# Editing an antibody against GlpE from Coxiella burnetii

A lone cysteine sits in the active-site loop of GlpE, a thiosulfate sulfurtransferase from Coxiella burnetii. This protein is the target, and the binder is an antibody Fv. Every structure and outcome here comes from computation, with nothing measured in the laboratory.

Target sequence: MMYKQISHLEAWELVKKRDIVIADVRDQDSYEEEHIANALHLSMAKLQEYSEKADKEKPVLVYCYHGISSQSVAQHLVEQGFKEVYSLIGGFETWKAHHPTSDANKN

Starting design: VH: EVQLVQSGAEVKKPGASVKVSCKASGYTFTSSTIHWVRQAPGQGLEWIGGINLKYGKIIYRRKFQGRVTMTADTSTSTVYMELSSLRSEDTAVYYCAREGVFYIFYWGQGTLVTVSS VL: DVQVTQSPSSLSASVGDRVTITCRSSQSIDPRDDYNSLSWYLHKPGKAPQLLIYEISNRASGVPDRFSGSGSGTDFTLTISSLQPEDFATYYCMQVLGGRLTFGQGTKVEIK

Predicted complex (target, then binder):
Amino acid sequence: MMYKQISHLEAWELVKKRDIVIADVRDQDSYEEEHIANALHLSMAKLQEYSEKADKEKPVLVYCYHGISSQSVAQHLVEQGFKEVYSLIGGFETWKAHHPTSDANKN
Amino acid sequence: EVQLVQSGAEVKKPGASVKVSCKASGYTFTSSTIHWVRQAPGQGLEWIGGINLKYGKIIYRRKFQGRVTMTADTSTSTVYMELSSLRSEDTAVYYCAREGVFYIFYWGQGTLVTVSS
Amino acid sequence: DVQVTQSPSSLSASVGDRVTITCRSSQSIDPRDDYNSLSWYLHKPGKAPQLLIYEISNRASGVPDRFSGSGSGTDFTLTISSLQPEDFATYYCMQVLGGRLTFGQGTKVEIK
């Protein structure tokens, strides 16, 4: 099974249309500073817990800073039995220029 | 669970070649990089090179360029490191390591290669 | 080529001592760069390297809380807050940059 890389435009359509999990795999400080709206922070410990307990039928969008390291985490989730996994092309750096973040008052 | 199982110890004469295998399991073999690292007696850890199976890219440390060849067999989920023109200073324990998420590395058990006349 | 220098090369300490090992890289390490990371390993003869700290400051699973990592830019530190008998080993930092691994030369910790 394979994950899919998707553009920020495709990801925005998924977020609007689907009930999906958005997984931020950046460092804690970056997540706390600003992240994709409603994203969960998945450190390695949280990633293991999520992989064991989560509904694996629910779509997951994984992102990092620039869309490179999130591919490895996306592949890991597929290996753990997740059925529909995406990695965000361009990461948070592209997303924040176009779409809502945790800083809804910053425009 | 991720496992890397290496081939057994080797004894070689100077000038020969050695080929060490590393069989991977517990993850999608072609999704990540396998590195090779060695430690000679009384020495530190030394990176030899890595093979990125997703993109088919191989990087050798310059010191080993021309003497090392890394290959993979996807049908057996096995990577190989071959070191040629062996010298006594190539005596070391050789490790394979898989580059995991968050740069967490998973290590093989090590393979002792002894080069002596 | 990246150069990574550890200090000290060796040290002797008593059980309960605070131990600090430093690592300096010739290339800045930014955790916000997907291709750049620094980790700390414990290595004992006859065993594979054991991960202690990944991505500068995160303890690996099962690593006691007496181990901590910190730093930024080119300067990084591993701290053992209260040295235990089982901590006798050689410690290495390792930088990943652009698909290449660079180890520090190691710090041998001897317990008196």

Binder residues are marked HC (heavy chain) or LC (light chain), and unmarked residues belong to the target. Numbering runs sequentially along each chain and follows no antibody scheme. Each design is compared with the baseline, meaning the best design so far.

## Design 1: LC R32D

Q: What comes of reversing a charge in CDR-L1 with LC R32D?

A: The edit is disfavored by the calculation. Neither this design nor the start settles into a reliable pose, so contacts cannot explain the difference.

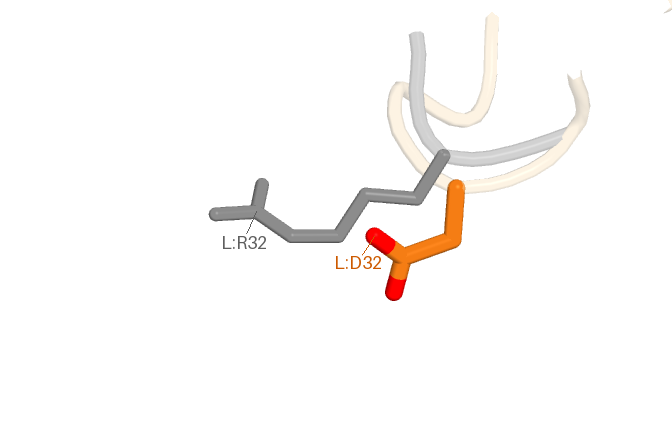
LC R32D, with the old binder laid onto the new pose, has the old side chain in gray and the new in orange, while target residues, blue in close-ups, are too distant to appear. Each close-up shows one of several predicted models, with close polar atoms joined by dashes; the text goes by what most predictions agree on, which may be fewer bonds.

## Design 2: HC I104V

Q: How does HC I104V, which trims a carbon from a CDR-H3 side chain, fare?

A: It probably underperforms in silico. Valine offers less nonpolar surface, but with the pose unresolved, that cannot be tied to a contact. The isoleucine stays.

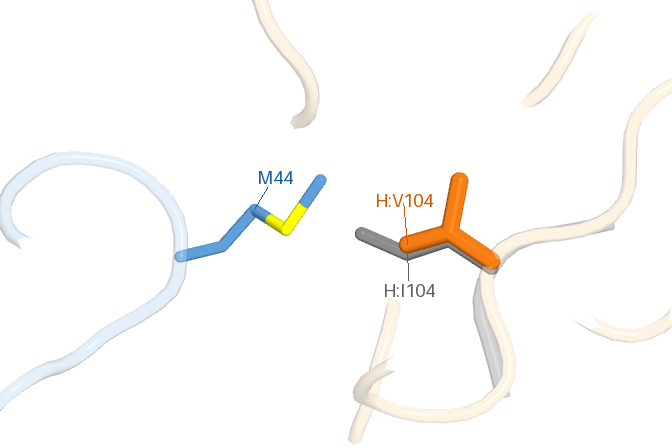
HC I104V is shown beside target M44.

## Design 3: HC F102M

Q: What if HC F102M swaps an aromatic ring in CDR-H3 for a flexible chain?

A: This is a predicted loss. Methionine is hydrophobic too, so shape may matter here, although neither version is placed well enough to tell.

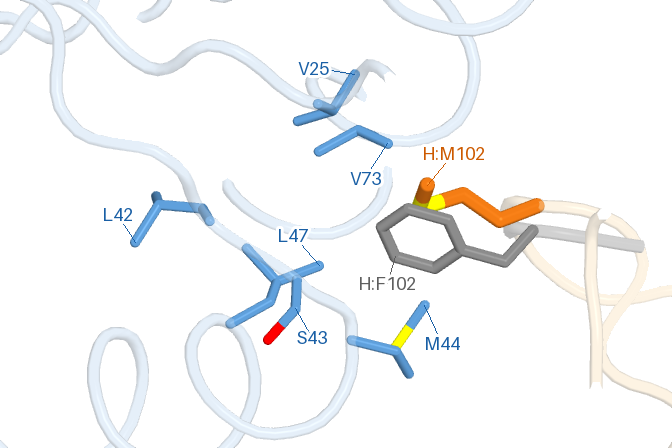
HC F102M appears among target V25, L42, S43, M44, L47 and V73.

## Design 4: HC F102W

Q: And if HC F102W enlarges the ring?

A: It is probably disfavored, again without a dependable pose. Together with the methionine result, this suggests a preference for the size and shape of phenylalanine, which is retained.

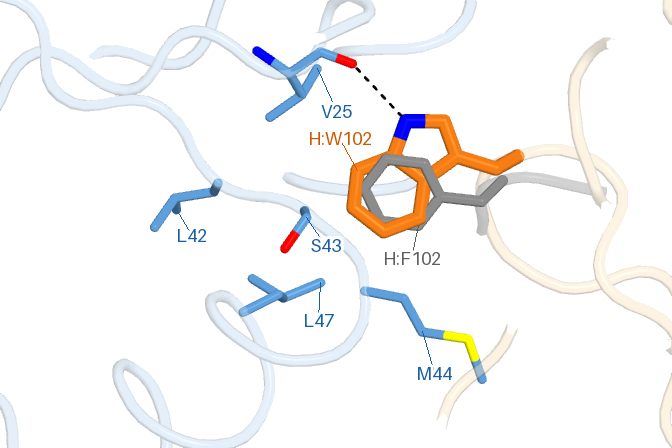
HC F102W is drawn with target V25, L42, S43, M44 and L47.

## Design 5: HC T28N

Q: What does HC T28N, an exchange of small polar residues in CDR-H1, do?

A: It is expected to reduce affinity and is set aside. An amide replaces a branched, hydroxyl-bearing side chain, but the complex remains too uncertain to supply a reason.

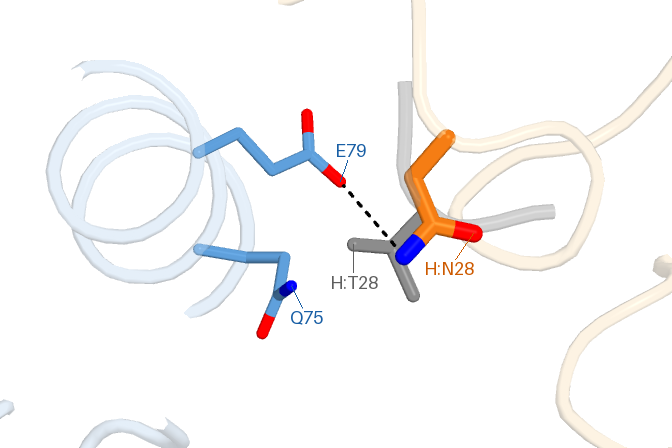
HC T28N is seen near target Q75 and E79.

## Design 6: HC Y55N

Q: How does CDR-H2 respond when HC Y55N replaces a ring with a short amide?

A: The prediction is essentially unchanged. The asparagine finds no consistent partner on the target, and the tyrosine version offers no reliable pose for comparison. The start remains the baseline.

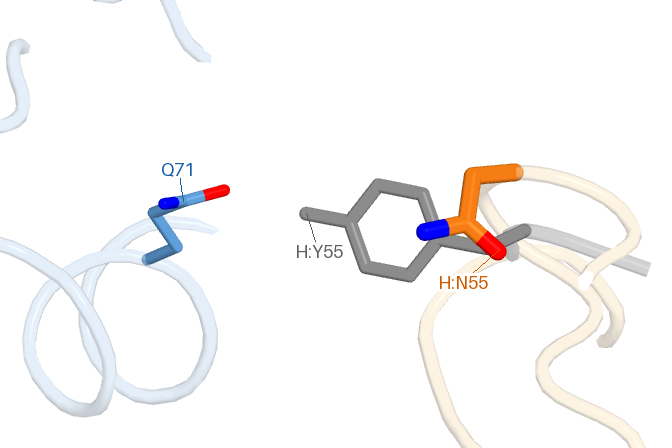
HC Y55N is shown with target Q71.

## Design 7: HC V101P

Q: What happens when HC V101P puts a proline into CDR-H3?

A: The result is a large predicted gain and a new baseline. The antibody now takes a defined pose, with HC P101 resting against V73 and H76 on a target helix. Proline restricts the backbone, so it may hold the loop in a fitting shape while supplying a compact nonpolar surface.

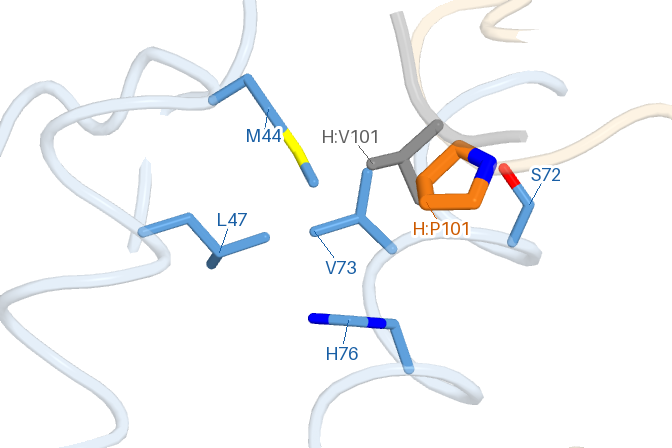
HC V101P appears with target M44, L47, S72, V73 and H76.

## Design 8: LC R32D

Q: With the proline in place, how does LC R32D compare?

A: It again underperforms in silico and is dropped. Both residues lie against Y65, and the new one adds a backbone hydrogen bond to H66. However, its carboxylate comes close to E93, and repulsion between the acids plausibly outweighs that bond.

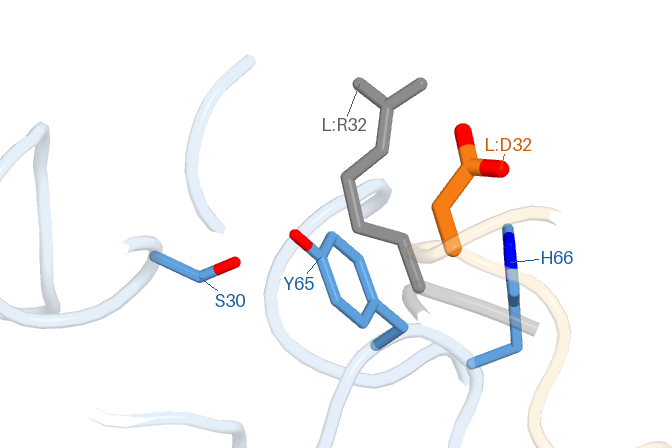
LC R32D is drawn beside target S30, Y65 and H66.

## Design 9: LC P31I

Q: What about taking a proline out of CDR-L1 with LC P31I?

A: This edit is expected to enhance affinity and is carried forward. The proline only grazes Y65, whereas the isoleucine leans on D27. Nearby, LC D34 goes from simply touching S69 to hydrogen bonding with it, so the benefit may lie partly in how the loop settles.

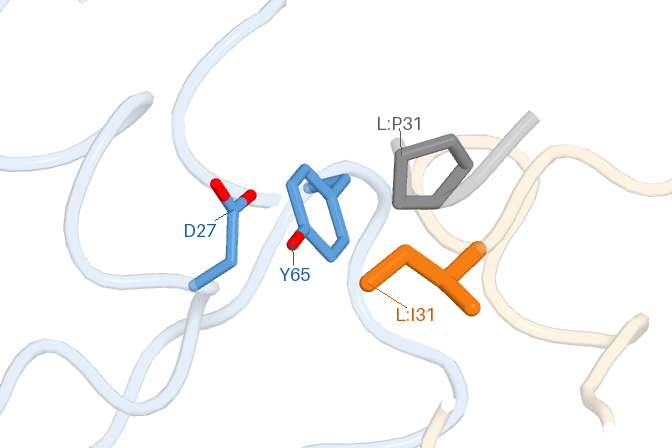
LC P31I is shown with target D27 and Y65.

## Design 10: HC P101H

Q: What follows when HC P101H brings a histidine into CDR-H3?

A: A large predicted loss follows, and the proline stays. In the baseline it nestles against M44, V73 and H76, but with histidine the antibody has no reliable placement. Since valine also leaves the pose unresolved, proline's compact ring and backbone constraint both seem likely contributors.

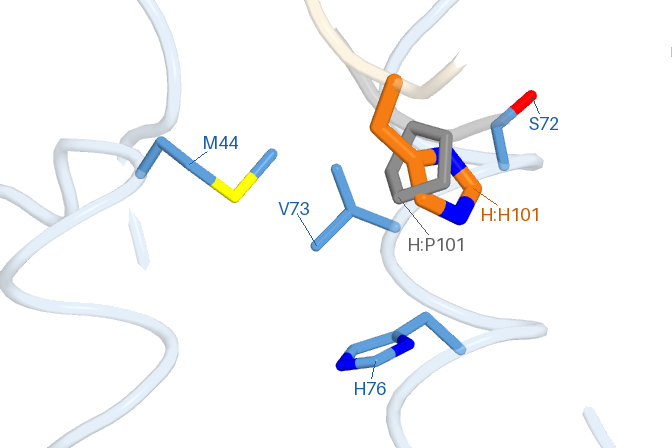
HC P101H is seen among target M44, S72, V73 and H76.

## Design 11: HC S31G

Q: How does removing a CDR-H1 side chain with HC S31G turn out?

A: It is favored by the calculation and joins the baseline. Serine sits against Q75, while glycine only brushes M2 and Q75. Elsewhere, HC R98 gains a salt bridge with E79, HC Y27 meets the same glutamate, and HC Y55 hydrogen bonds to Q5.

In exchange, hydrogen bonds from HC T28 to E79 and from LC Y54 to the M44 backbone disappear, as does the contact of LC I31 with D27. Glycine may give the heavy chain room to seat differently.

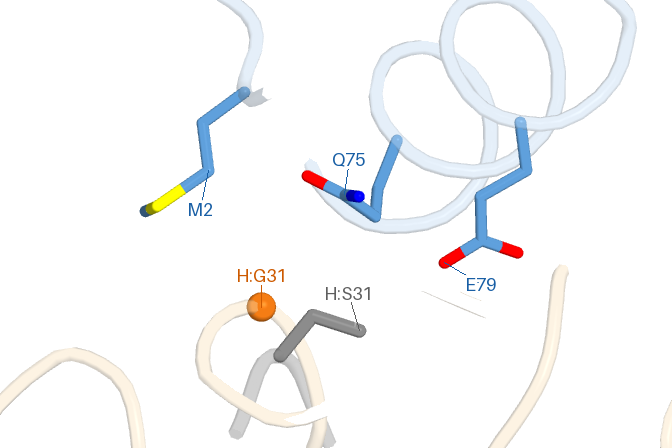
HC S31G appears near target M2, Q75 and E79.

## Design 12: HC G56D

Q: What is the effect of adding an acid to CDR-H2 with HC G56D?

A: The calculation is indifferent, so glycine is kept. Neither residue holds a contact with the target. HC T30 picks up M1 and a hydrogen bond to Q75, and the HC G100 backbone bonds to S72, while LC D34 loses its bond to the Y65 backbone. These shifts may offset one another.

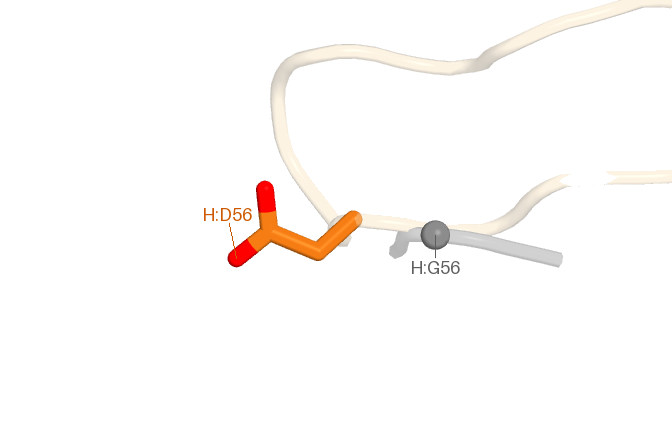
HC G56D is shown with no target residue near enough to draw.

## Design 13: HC Y27H

Q: How does a smaller ring in CDR-H1, from HC Y27H, perform?

A: It ties in silico, leaving the baseline as it is. Either ring lies against E79, which may explain the tolerance. Hydrogen bonds appear from the HC T30 and HC G100 backbones to Q75 and S72, respectively, and from LC R32 to S30, while HC P101 parts from M44.

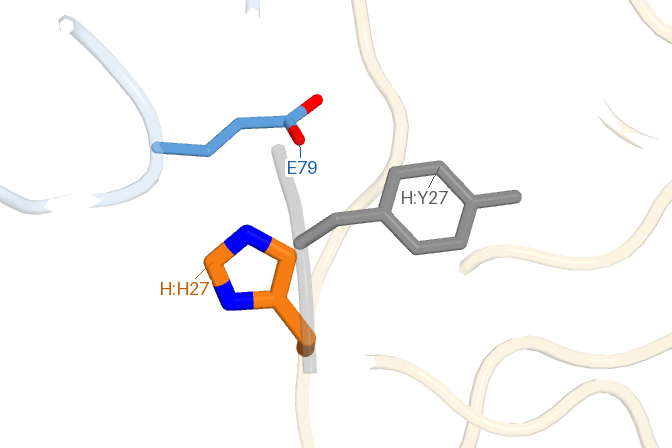
HC Y27H is drawn beside target E79, with the old binder laid onto the new pose.

## Design 14: LC R32F

Q: What if LC R32F trades the CDR-L1 arginine for an aromatic ring?

A: It is expected to hurt, with some doubt, and is not adopted. Phenylalanine keeps the Y65 contact and adds a backbone hydrogen bond to H66. HC Y27 gains bonds to the V78 and E79 backbones, and HC T30 reaches M2. However, LC D34 loses its bond to the Y65 backbone, and LC Y35 leaves I68. Both replacements tried here remove a positive charge, which may suit the acidic surface nearby.

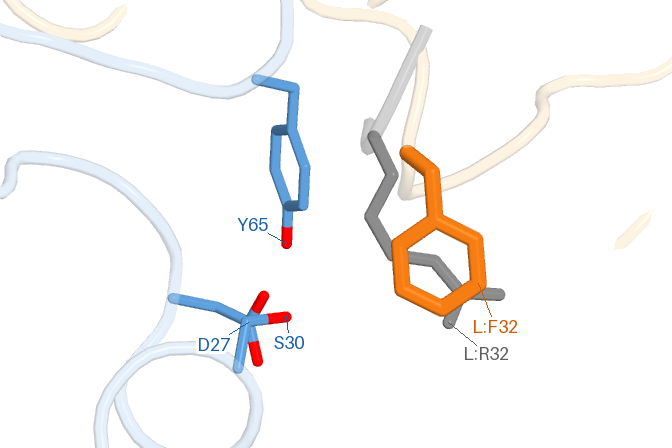
LC R32F appears with target D27, S30 and Y65.

## Design 15: HC R98I

Q: What does HC R98I, placing a nonpolar residue at the base of CDR-H3, bring?

A: It is expected to reduce affinity sharply, so arginine remains. HC R98 forms a salt bridge with E79 that isoleucine cannot make, and the edited antibody no longer has a trustworthy pose. The charge pair looks like an anchor, though arginine may also support the loop's shape.

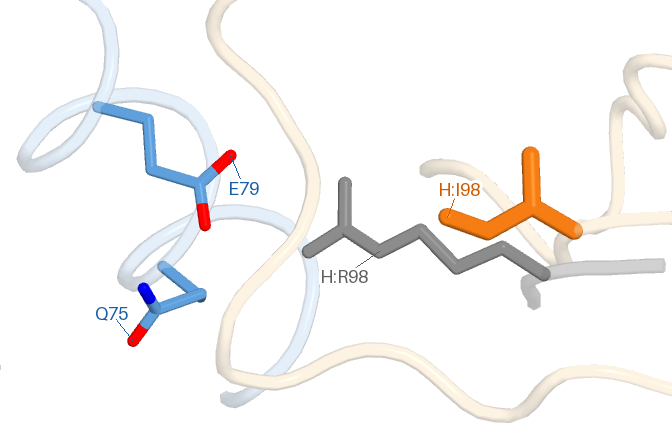
HC R98I is shown near target Q75 and E79.

## Design 16: LC Y35G

Q: How does the design fare when LC Y35G strips a ring from CDR-L1?

A: It outperforms the baseline in silico and replaces it. Tyrosine presses on I68, which glycine hardly reaches. Meanwhile, LC D34 gains a hydrogen bond to the S69 backbone, and HC T30 gains one to Q75. The bulky ring may keep the neighboring aspartate from its best position.

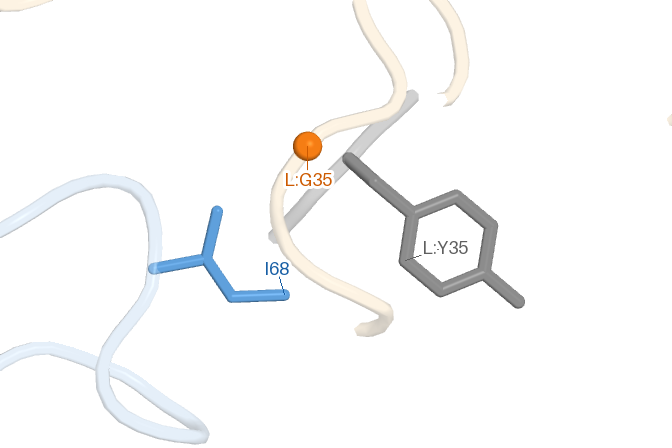
LC Y35G is seen beside target I68.

## Design 17: LC G35D

Q: And if LC G35D puts a short acidic side chain at that position?

A: It is expected to help slightly and is kept. Aspartate restores packing against I68, while LC D34 trades its bond to the S69 backbone for close contact with that residue. A small side chain may recover useful surface without tyrosine's bulk. The contacts show no role for its charge.

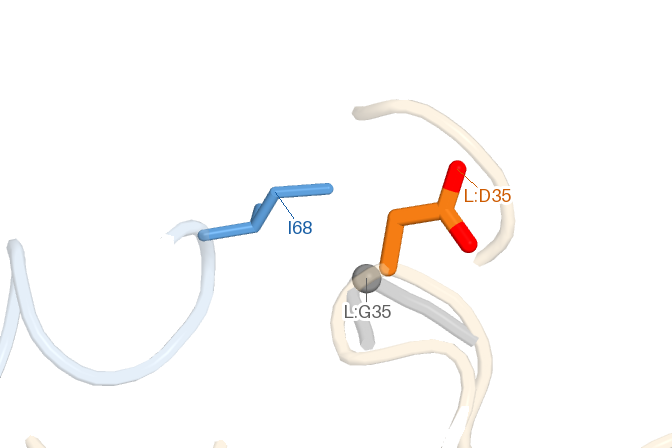
LC G35D is drawn with target I68.

## Design 18: LC D34E

Q: What comes of lengthening a CDR-L1 acid by one carbon with LC D34E?

A: The edit is strongly disfavored by the calculation, and aspartate stays. LC D34 lies against C64, Y65, H66, I68 and S69, hydrogen bonding to the backbone from Y65 through I68 and to the S69 side chain. Glutamate touches the same residues, but loses the Y65 and G67 backbone bonds and adds one to the S69 backbone.

Farther away, the bonds from HC T30 to Q75 and HC S32 to E79 vanish. HC K54 shifts its bond from the backbone of Y3 to its side chain, HC T28 meets E79, and LC Y54 meets M44. Backbone amides can cradle an anion with precise geometry, so the extra length may both spoil that fit and displace the antibody.

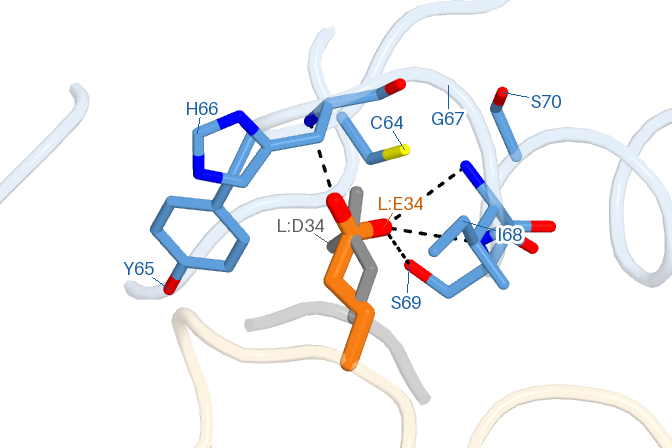
LC D34E appears with target C64, Y65, H66, G67, I68, S69 and S70.

## HC S31G, HC V101P, LC P31I and LC Y35D together

Design 17 is the best overall. It carries these four edits, far outperforms the start in silico and has a confidently predicted interface.

Final design: VH: EVQLVQSGAEVKKPGASVKVSCKASGYTFTGSTIHWVRQAPGQGLEWIGGINLKYGKIIYRRKFQGRVTMTADTSTSTVYMELSSLRSEDTAVYYCAREGPFYIFYWGQGTLVTVSS VL: DVQVTQSPSSLSASVGDRVTITCRSSQSIDIRDDDNSLSWYLHKPGKAPQLLIYEISNRASGVPDRFSGSGSGTDFTLTISSLQPEDFATYYCMQVLGGRLTFGQGTKVEIK

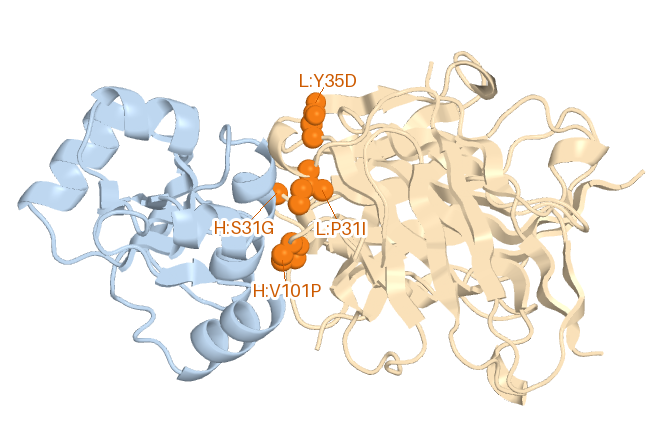
The whole complex shows the target in pale blue and the binder in pale orange, with side chains that differ from the start as orange spheres.

## What does this target want from a binder?

The predictions favor a short acid, LC D34, cradled by the backbone of the loop that follows C64. Around it, they prefer arginine at LC 32 against Y65, a small residue at LC 35 beside I68, and isoleucine over proline at LC 31.

The target's nonpolar patch is best matched by CDR-H3. The rigid HC P101 meets M44, L47, V73 and H76, the aromatic HC F102 covers V25, S43, M44 and V73, and HC I104 adds contact with M44.

At E79, the models favor a positive partner, HC R98, supported by a ring at HC 27 and a hydrogen bond from HC S32, with glycine at HC 31. HC T30, HC K54 and HC Y55 complete the polar rim by bonding to Q75, the Y3 backbone and Q5, respectively.

The changes most worth avoiding, judged by predicted loss, are glutamate at LC 34, replacement of HC P101, and isoleucine in place of HC R98. An acid at LC 32, close to E93, is also disfavored.